# Edits to a minibinder against MsrA

The target is peptide methionine sulfoxide reductase MsrA.

Target sequence: MTIAIFGGGCFWGVEAAFRSIEGVQGTTVGFCGGSTSHPSYSDVCSGRTGHAEVVRIDYDPDEISYDALLDIFWNCHDPSQKNRQGPDIGPQYRSVIFCKDQDQRKAAEASRARLQASGRHGEIATSIEMASAFWVADTTHQQYFEKHGIAAGRRSF

Starting binder: PPLRYKELSEEQKREVRRAIREAKRELRRRGSRSYYLLLVAASRRAPGYPRAIHDVIEEEMRQ

Structure prediction before any mutation:
Amino acid sequence: MTIAIFGGGCFWGVEAAFRSIEGVQGTTVGFCGGSTSHPSYSDVCSGRTGHAEVVRIDYDPDEISYDALLDIFWNCHDPSQKNRQGPDIGPQYRSVIFCKDQDQRKAAEASRARLQASGRHGEIATSIEMASAFWVADTTHQQYFEKHGIAAGRRSF
Amino acid sequence: PPLRYKELSEEQKREVRRAIREAKRELRRRGSRSYYLLLVAASRRAPGYPRAIHDVIEEEMRQ
Repeated sequence: MTIAIFGGGCFWGVEAAFRSIEGVQGTTVGFCGGSTSHPSYSDVCSGRTGHAEVVRIDYDPDEISYDALLDIFWNCHDPSQKNRQGPDIGPQYRSVIFCKDQDQRKAAEASRARLQASGRHGEIATSIEMASAFWVADTTHQQYFEKHGIAAGRRSF
Repeated sequence: PPLRYKELSEEQKREVRRAIREAKRELRRRGSRSYYLLLVAASRRAPGYPRAIHDVIEEEMRQ
């Protein structure tokens, strides 16, 4: 088992995109890439800590590849937006890949280059960085869609 | 924190509603009517609106 760390706007929706994927064994939302330690959610929301909202994905590389995770990542947000995702403005909402090692960095760079060459988006704004400390967000943010929403199957549309 | 539906501009509200409509169409083609899957699919189509999409879907569920 190993990890991947991605930011693509508000981490509530990004986490949900990964939770039902076979081979993903766990997800944790948090903060990464900034200069402050032990940041609160409100600290990060100021936009002054340098942290991005991110999801740490615990996955089995024998069941799902890092490249497959990258494909899910590209399809869960708009990677052409800089320091924002939709109406959520600030560097904490940036598109970012935090790589745990050079193998992930090479794969992420190749994947971004393929996405850029596809012409599906304008210029890809996603930064690719080596991972720094990952700071876990409060439990109230974990699995937000599952906890604060909709009882699955209670009603249909 | 992510914006509520009521806080969106009219253009942004249209984007949210379109994402939900398109997600419903996709799910119906696959034989699903689940509101949870709708929330996930709509959020993927309009990624910057997780709270606003949730607001609209939750209100629909109450009606």

All structures and changes in binding described here are computed predictions, with no measurement to confirm them.

## Trial 1: R33L

R33L, in a binder loop, decreases predicted affinity. R33 lies against target S156 and F157 and shares a backbone hydrogen bond with F157. The leucine variant cannot be placed reliably on the target, so its contacts offer no explanation. The starting design remains the running best.

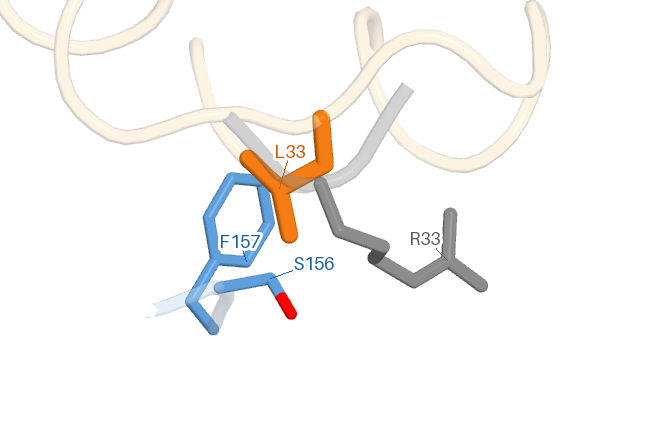
R33L is overlaid on the earlier pose, with the old side chain gray, the new one orange, and target S156 and F157 blue. Only one of the repeated predictions is pictured each time, with dashes for its possible hydrogen bonds; only those that persist from model to model count as bonds in the text.

## Trial 2: P47Y

With the loop edit P47Y, predicted affinity is essentially unchanged. Tyrosine keeps proline's contacts with target C76 and H77, reaches D78 and hydrogen-bonds to the N75 backbone. These additions bring no net benefit, and proline stays.

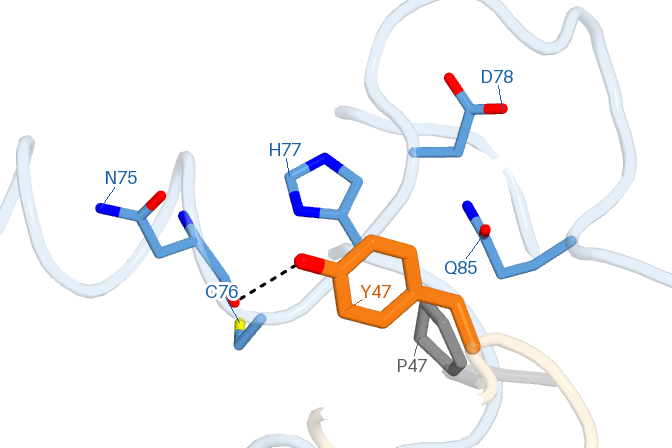
P47Y is shown with target N75, C76, H77 and D78.

## Trial 3: P50S

P50S, in the binder's third helix, makes the modelled interaction much stronger. Proline touches target C10 and F145, whereas serine keeps F145 and hydrogen-bonds to the G13 backbone. A small polar side chain may suit this spot beside the target's main chain.

Other contacts shift too: binder P1 meets target C45 and the binder's L3 backbone bonds to target D88, while binder H54 loses its bond to target H148. The gain may therefore reflect a broader resettling. P50S is carried forward.

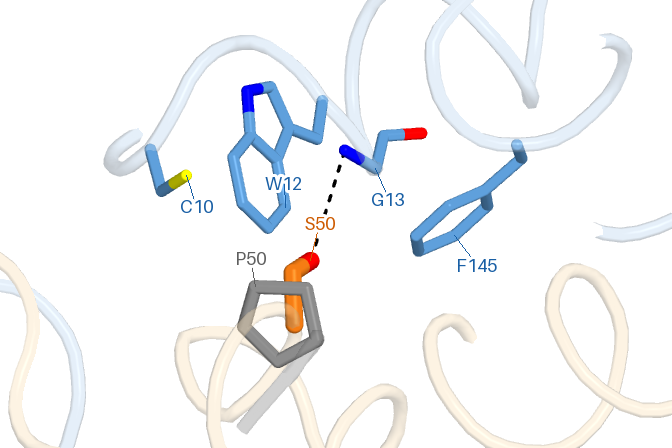
P50S appears beside target C10, W12, G13 and F145.

## Trial 4: L39A

Predicted affinity decreases sharply with L39A in the second helix. Alanine still touches target F145 and also meets I150, but binder S43 loses its contact with F145. Leucine probably fills the space against this hydrophobic surface better than a methyl group can, and it is retained.

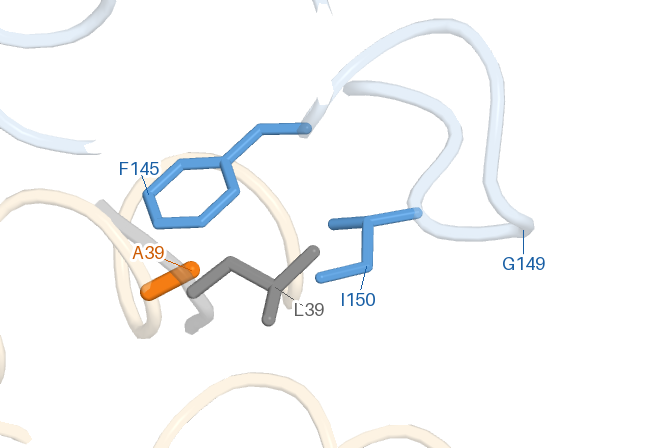
L39A is drawn with target F145, G149 and I150.

## Trial 5: R62H

R62H, near the end of the third helix, weakens the modelled interaction. Arginine only grazes target R155, and histidine makes no lasting contact. Binder P2 also loses target Y93, but such small differences do not clearly explain the result. The edit is dropped.

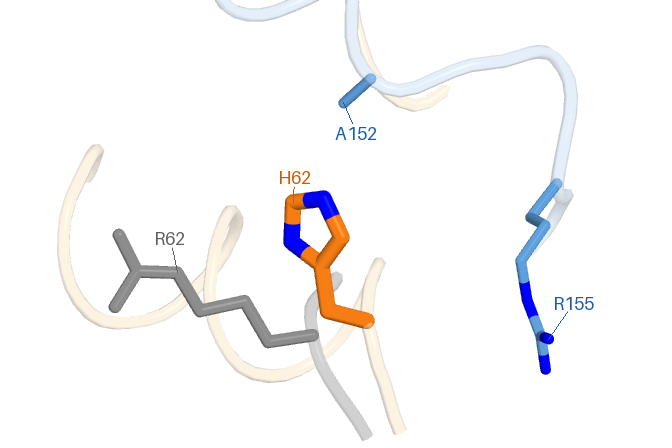
R62H is shown with target A152 and R155.

## Trial 6: P1G

At the binder's N-terminus, P1G causes a large decrease in predicted affinity. Proline's packing against target C45 gives way to a hydrogen bond from the glycine backbone to target D88. Losing the ring plausibly costs both nonpolar contact and rigidity, so the bond may be a poor trade. Proline stays.

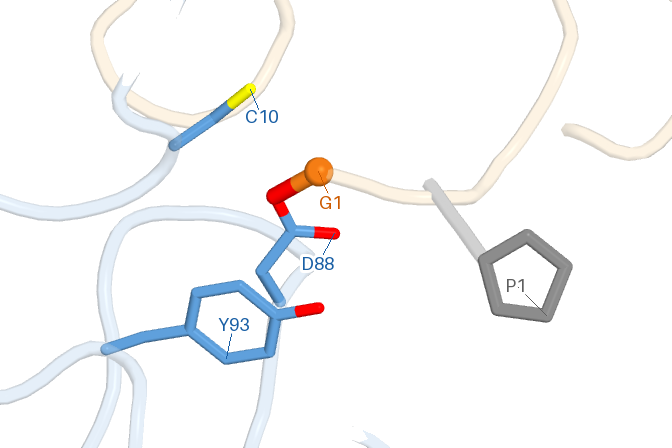
P1G is shown with the old binder overlaid on the new pose, near target C10, D88 and Y93.

## Trial 7: H54Q

The modelled interaction gets much weaker with H54Q in the third helix. Histidine rests against target W12, Y144 and H148, while glutamine keeps only Y144. The bond from binder S50 to target G13 also disappears. A flat ring seems to fit these aromatic neighbours better than a flexible amide, and H54 is kept.

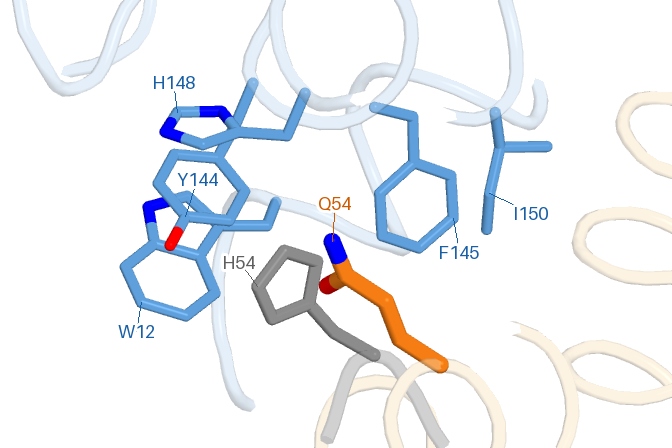
H54Q appears among target W12, Y144, F145, H148 and I150.

## Trial 8: Y35M

Y35M, in the second helix, decreases predicted affinity. Tyrosine spans target R155, S156 and F157, but methionine loses R155. The broad aromatic ring probably covers the target's C-terminal tail more fully. The running best is unchanged.

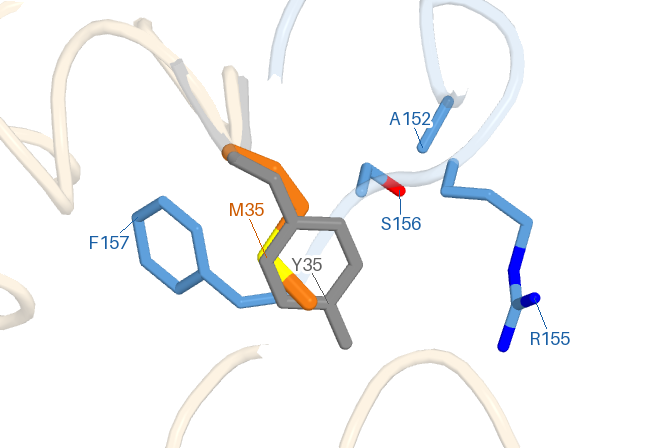
Y35M is drawn with target A152, R155, S156 and F157.

## Trial 9: S50E

Predicted affinity decreases steeply with S50E. Serine bonds to the target's G13 backbone and touches F145, whereas the glutamate variant has no dependable bound arrangement. A longer, charged side chain may be hard to accommodate so close to the target backbone. Serine stays.

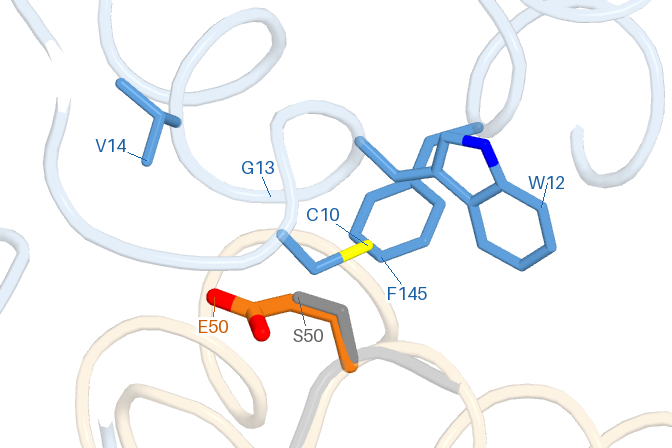
S50E is overlaid on the earlier pose beside target C10, W12, G13, V14 and F145.

## Trial 10: M61W

M61W, late in the third helix, makes the modelled interaction weaker. Both residues touch target A152, but tryptophan adds R154, and the backbone hydrogen bond moves from target R155 to R154. Despite new hydrogen bonds elsewhere, the bulky ring may push the target's tail into a less favorable position. The edit is not kept.

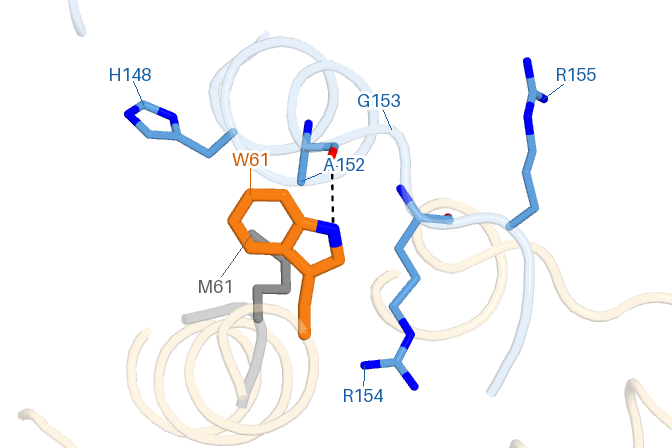
M61W is shown with target H148, A152, G153, R154 and R155.

## Trial 11: Y36W

Y36W, in the second helix, increases predicted affinity. Tyrosine contacts target F145, E146 and G149. Tryptophan keeps the first two, adds A16, I150 and A152, and hydrogen-bonds to target S20. Its larger ring appears to bridge nonpolar patches from separate parts of the target chain. The gain comes even though binder S50 loses its bond to target G13, and Y36W joins the running best.

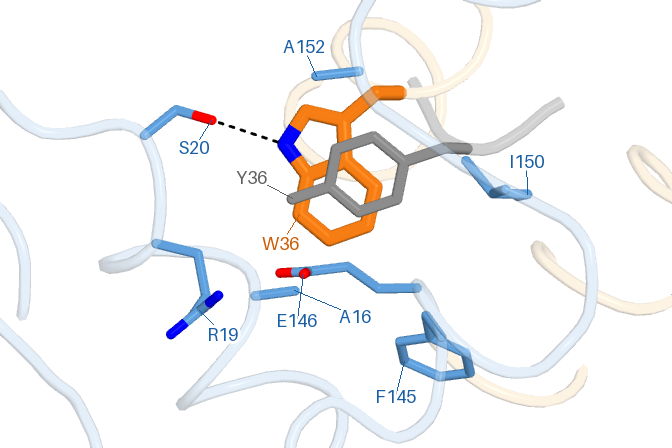
Y36W appears with target A16, S20, F145, E146, I150 and A152.

## Trial 12: R51A

The modelled interaction gets stronger with R51A in the third helix. Both arginine and alanine touch target W12, and binder P1 gains a contact with target Y41. Alanine may supply the needed packing without confining a long, charged side chain, though the contacts do not settle the cause. R51A is carried forward.

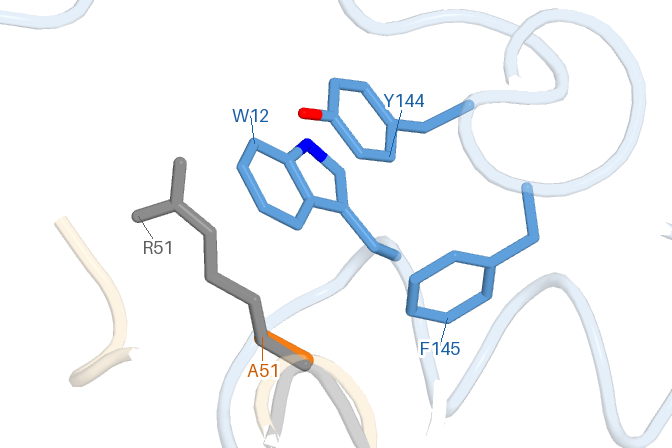
R51A is drawn with target W12, Y144 and F145.

## Trial 13: L3Y

L3Y, in the N-terminal loop, leaves predicted affinity about the same. Either residue lies against target P87 and bonds to D88 through its backbone, which may explain the tolerance. Binder P1 loses target Y41, and leucine is retained.

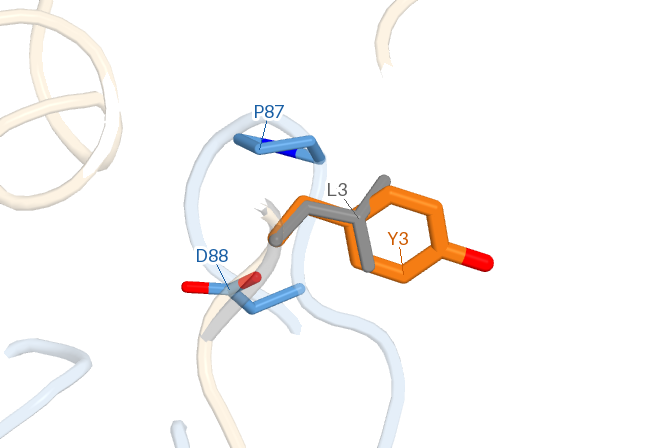
L3Y is shown beside target P87 and D88.

## Trial 14: Y49L

The loop edit Y49L greatly weakens the modelled interaction. Tyrosine rests on target P87, and no reliable placement emerges for the leucine variant. Aromatic rings often stack well on proline, which leucine probably cannot reproduce here. Tyrosine stays.

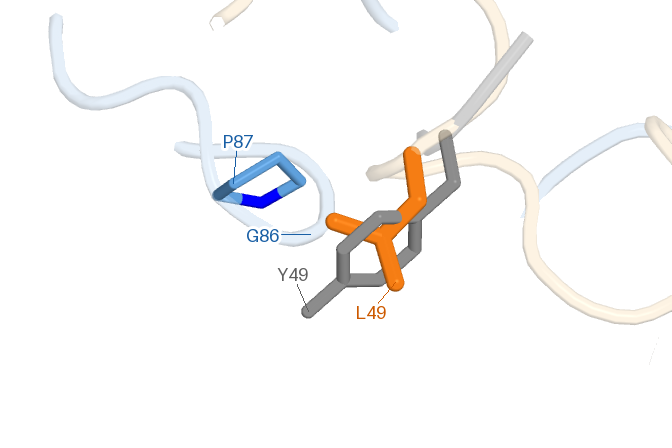
Y49L is overlaid on the earlier pose near target G86 and P87.

## Trial 15: M61L

Predicted affinity holds roughly steady with M61L. In the running best, methionine now only brushes target G149, I150 and R155, and leucine is similarly loose against G149, R154 and R155. Such a peripheral position seems to accept a side chain of comparable size. The edit is not adopted.

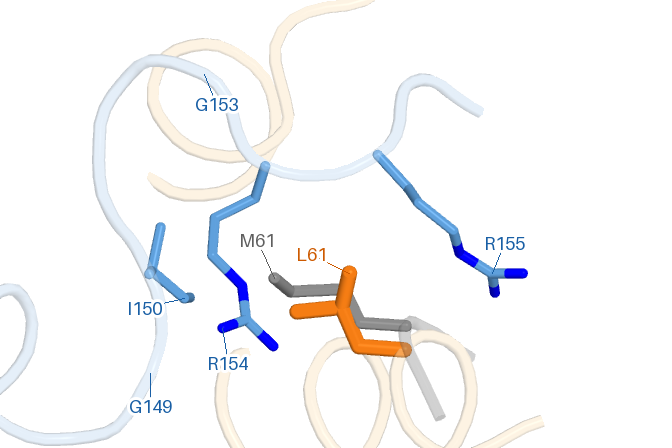
M61L appears with target G149, I150, G153, R154 and R155.

## Trial 16: R33N

R33N makes no appreciable difference to predicted affinity. Asparagine keeps the contacts with target S156 and F157 but lacks the backbone hydrogen bond. Given the loss with leucine, this loop position may prefer a polar residue without needing a charge. Arginine stays.

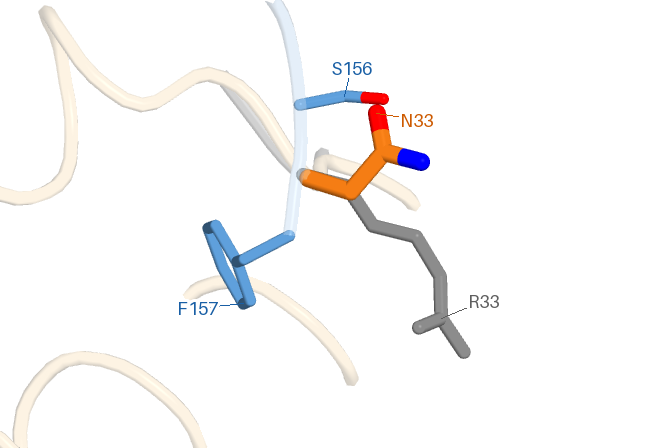
R33N is drawn with target S156 and F157.

## The final design

The overall best carries P50S, Y36W and R51A, and its predicted affinity is far higher than that of the starting design.

Final binder: PPLRYKELSEEQKREVRRAIREAKRELRRRGSRSYWLLLVAASRRAPGYSAAIHDVIEEEMRQ

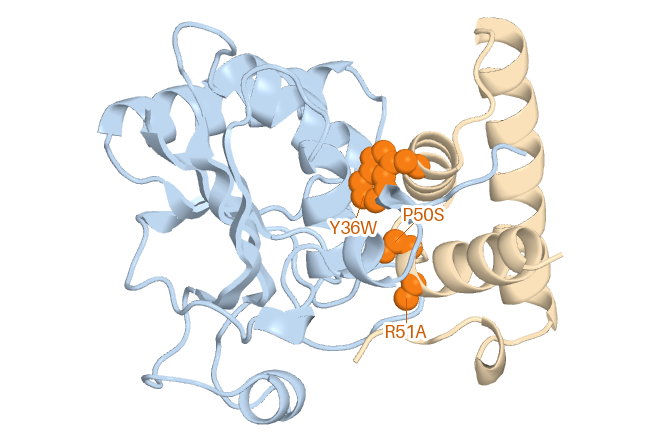
The final complex shows the target in pale blue and the binder in pale orange, with the side chains changed by P50S, Y36W and R51A as orange spheres.

## What MsrA wants from a binder

The predictions favor a binder that covers the hydrophobic surface around target F145 and I150 with a large aromatic residue at 36, leucine at 39 and histidine at 54. Nearby, small side chains do best: serine at binder position 50 against target F145, and alanine at 51 against target W12. The hydrogen bonds first seen with S50 and W36 are absent from the final model, so fit may matter more than those bonds.

Around this centre, the predictions favor rings: binder P1 against target Y41 and C45, binder Y49 on target P87, and binder Y35 along the target's tail. There, target F157 is also surrounded by binder K24, L27, R28, R33 and L38. Of these, only position 33 is varied, and it accepts either polar residue tried.

The models argue against replacing the rings at binder positions 1, 35, 49 and 54 with non-ring residues, or trimming L39. They also disfavor proline or glutamate at 50, leucine at 33, tryptophan at 61 and histidine at 62. Extra contacts alone, as with P47Y and M61W, do not ensure higher predicted affinity.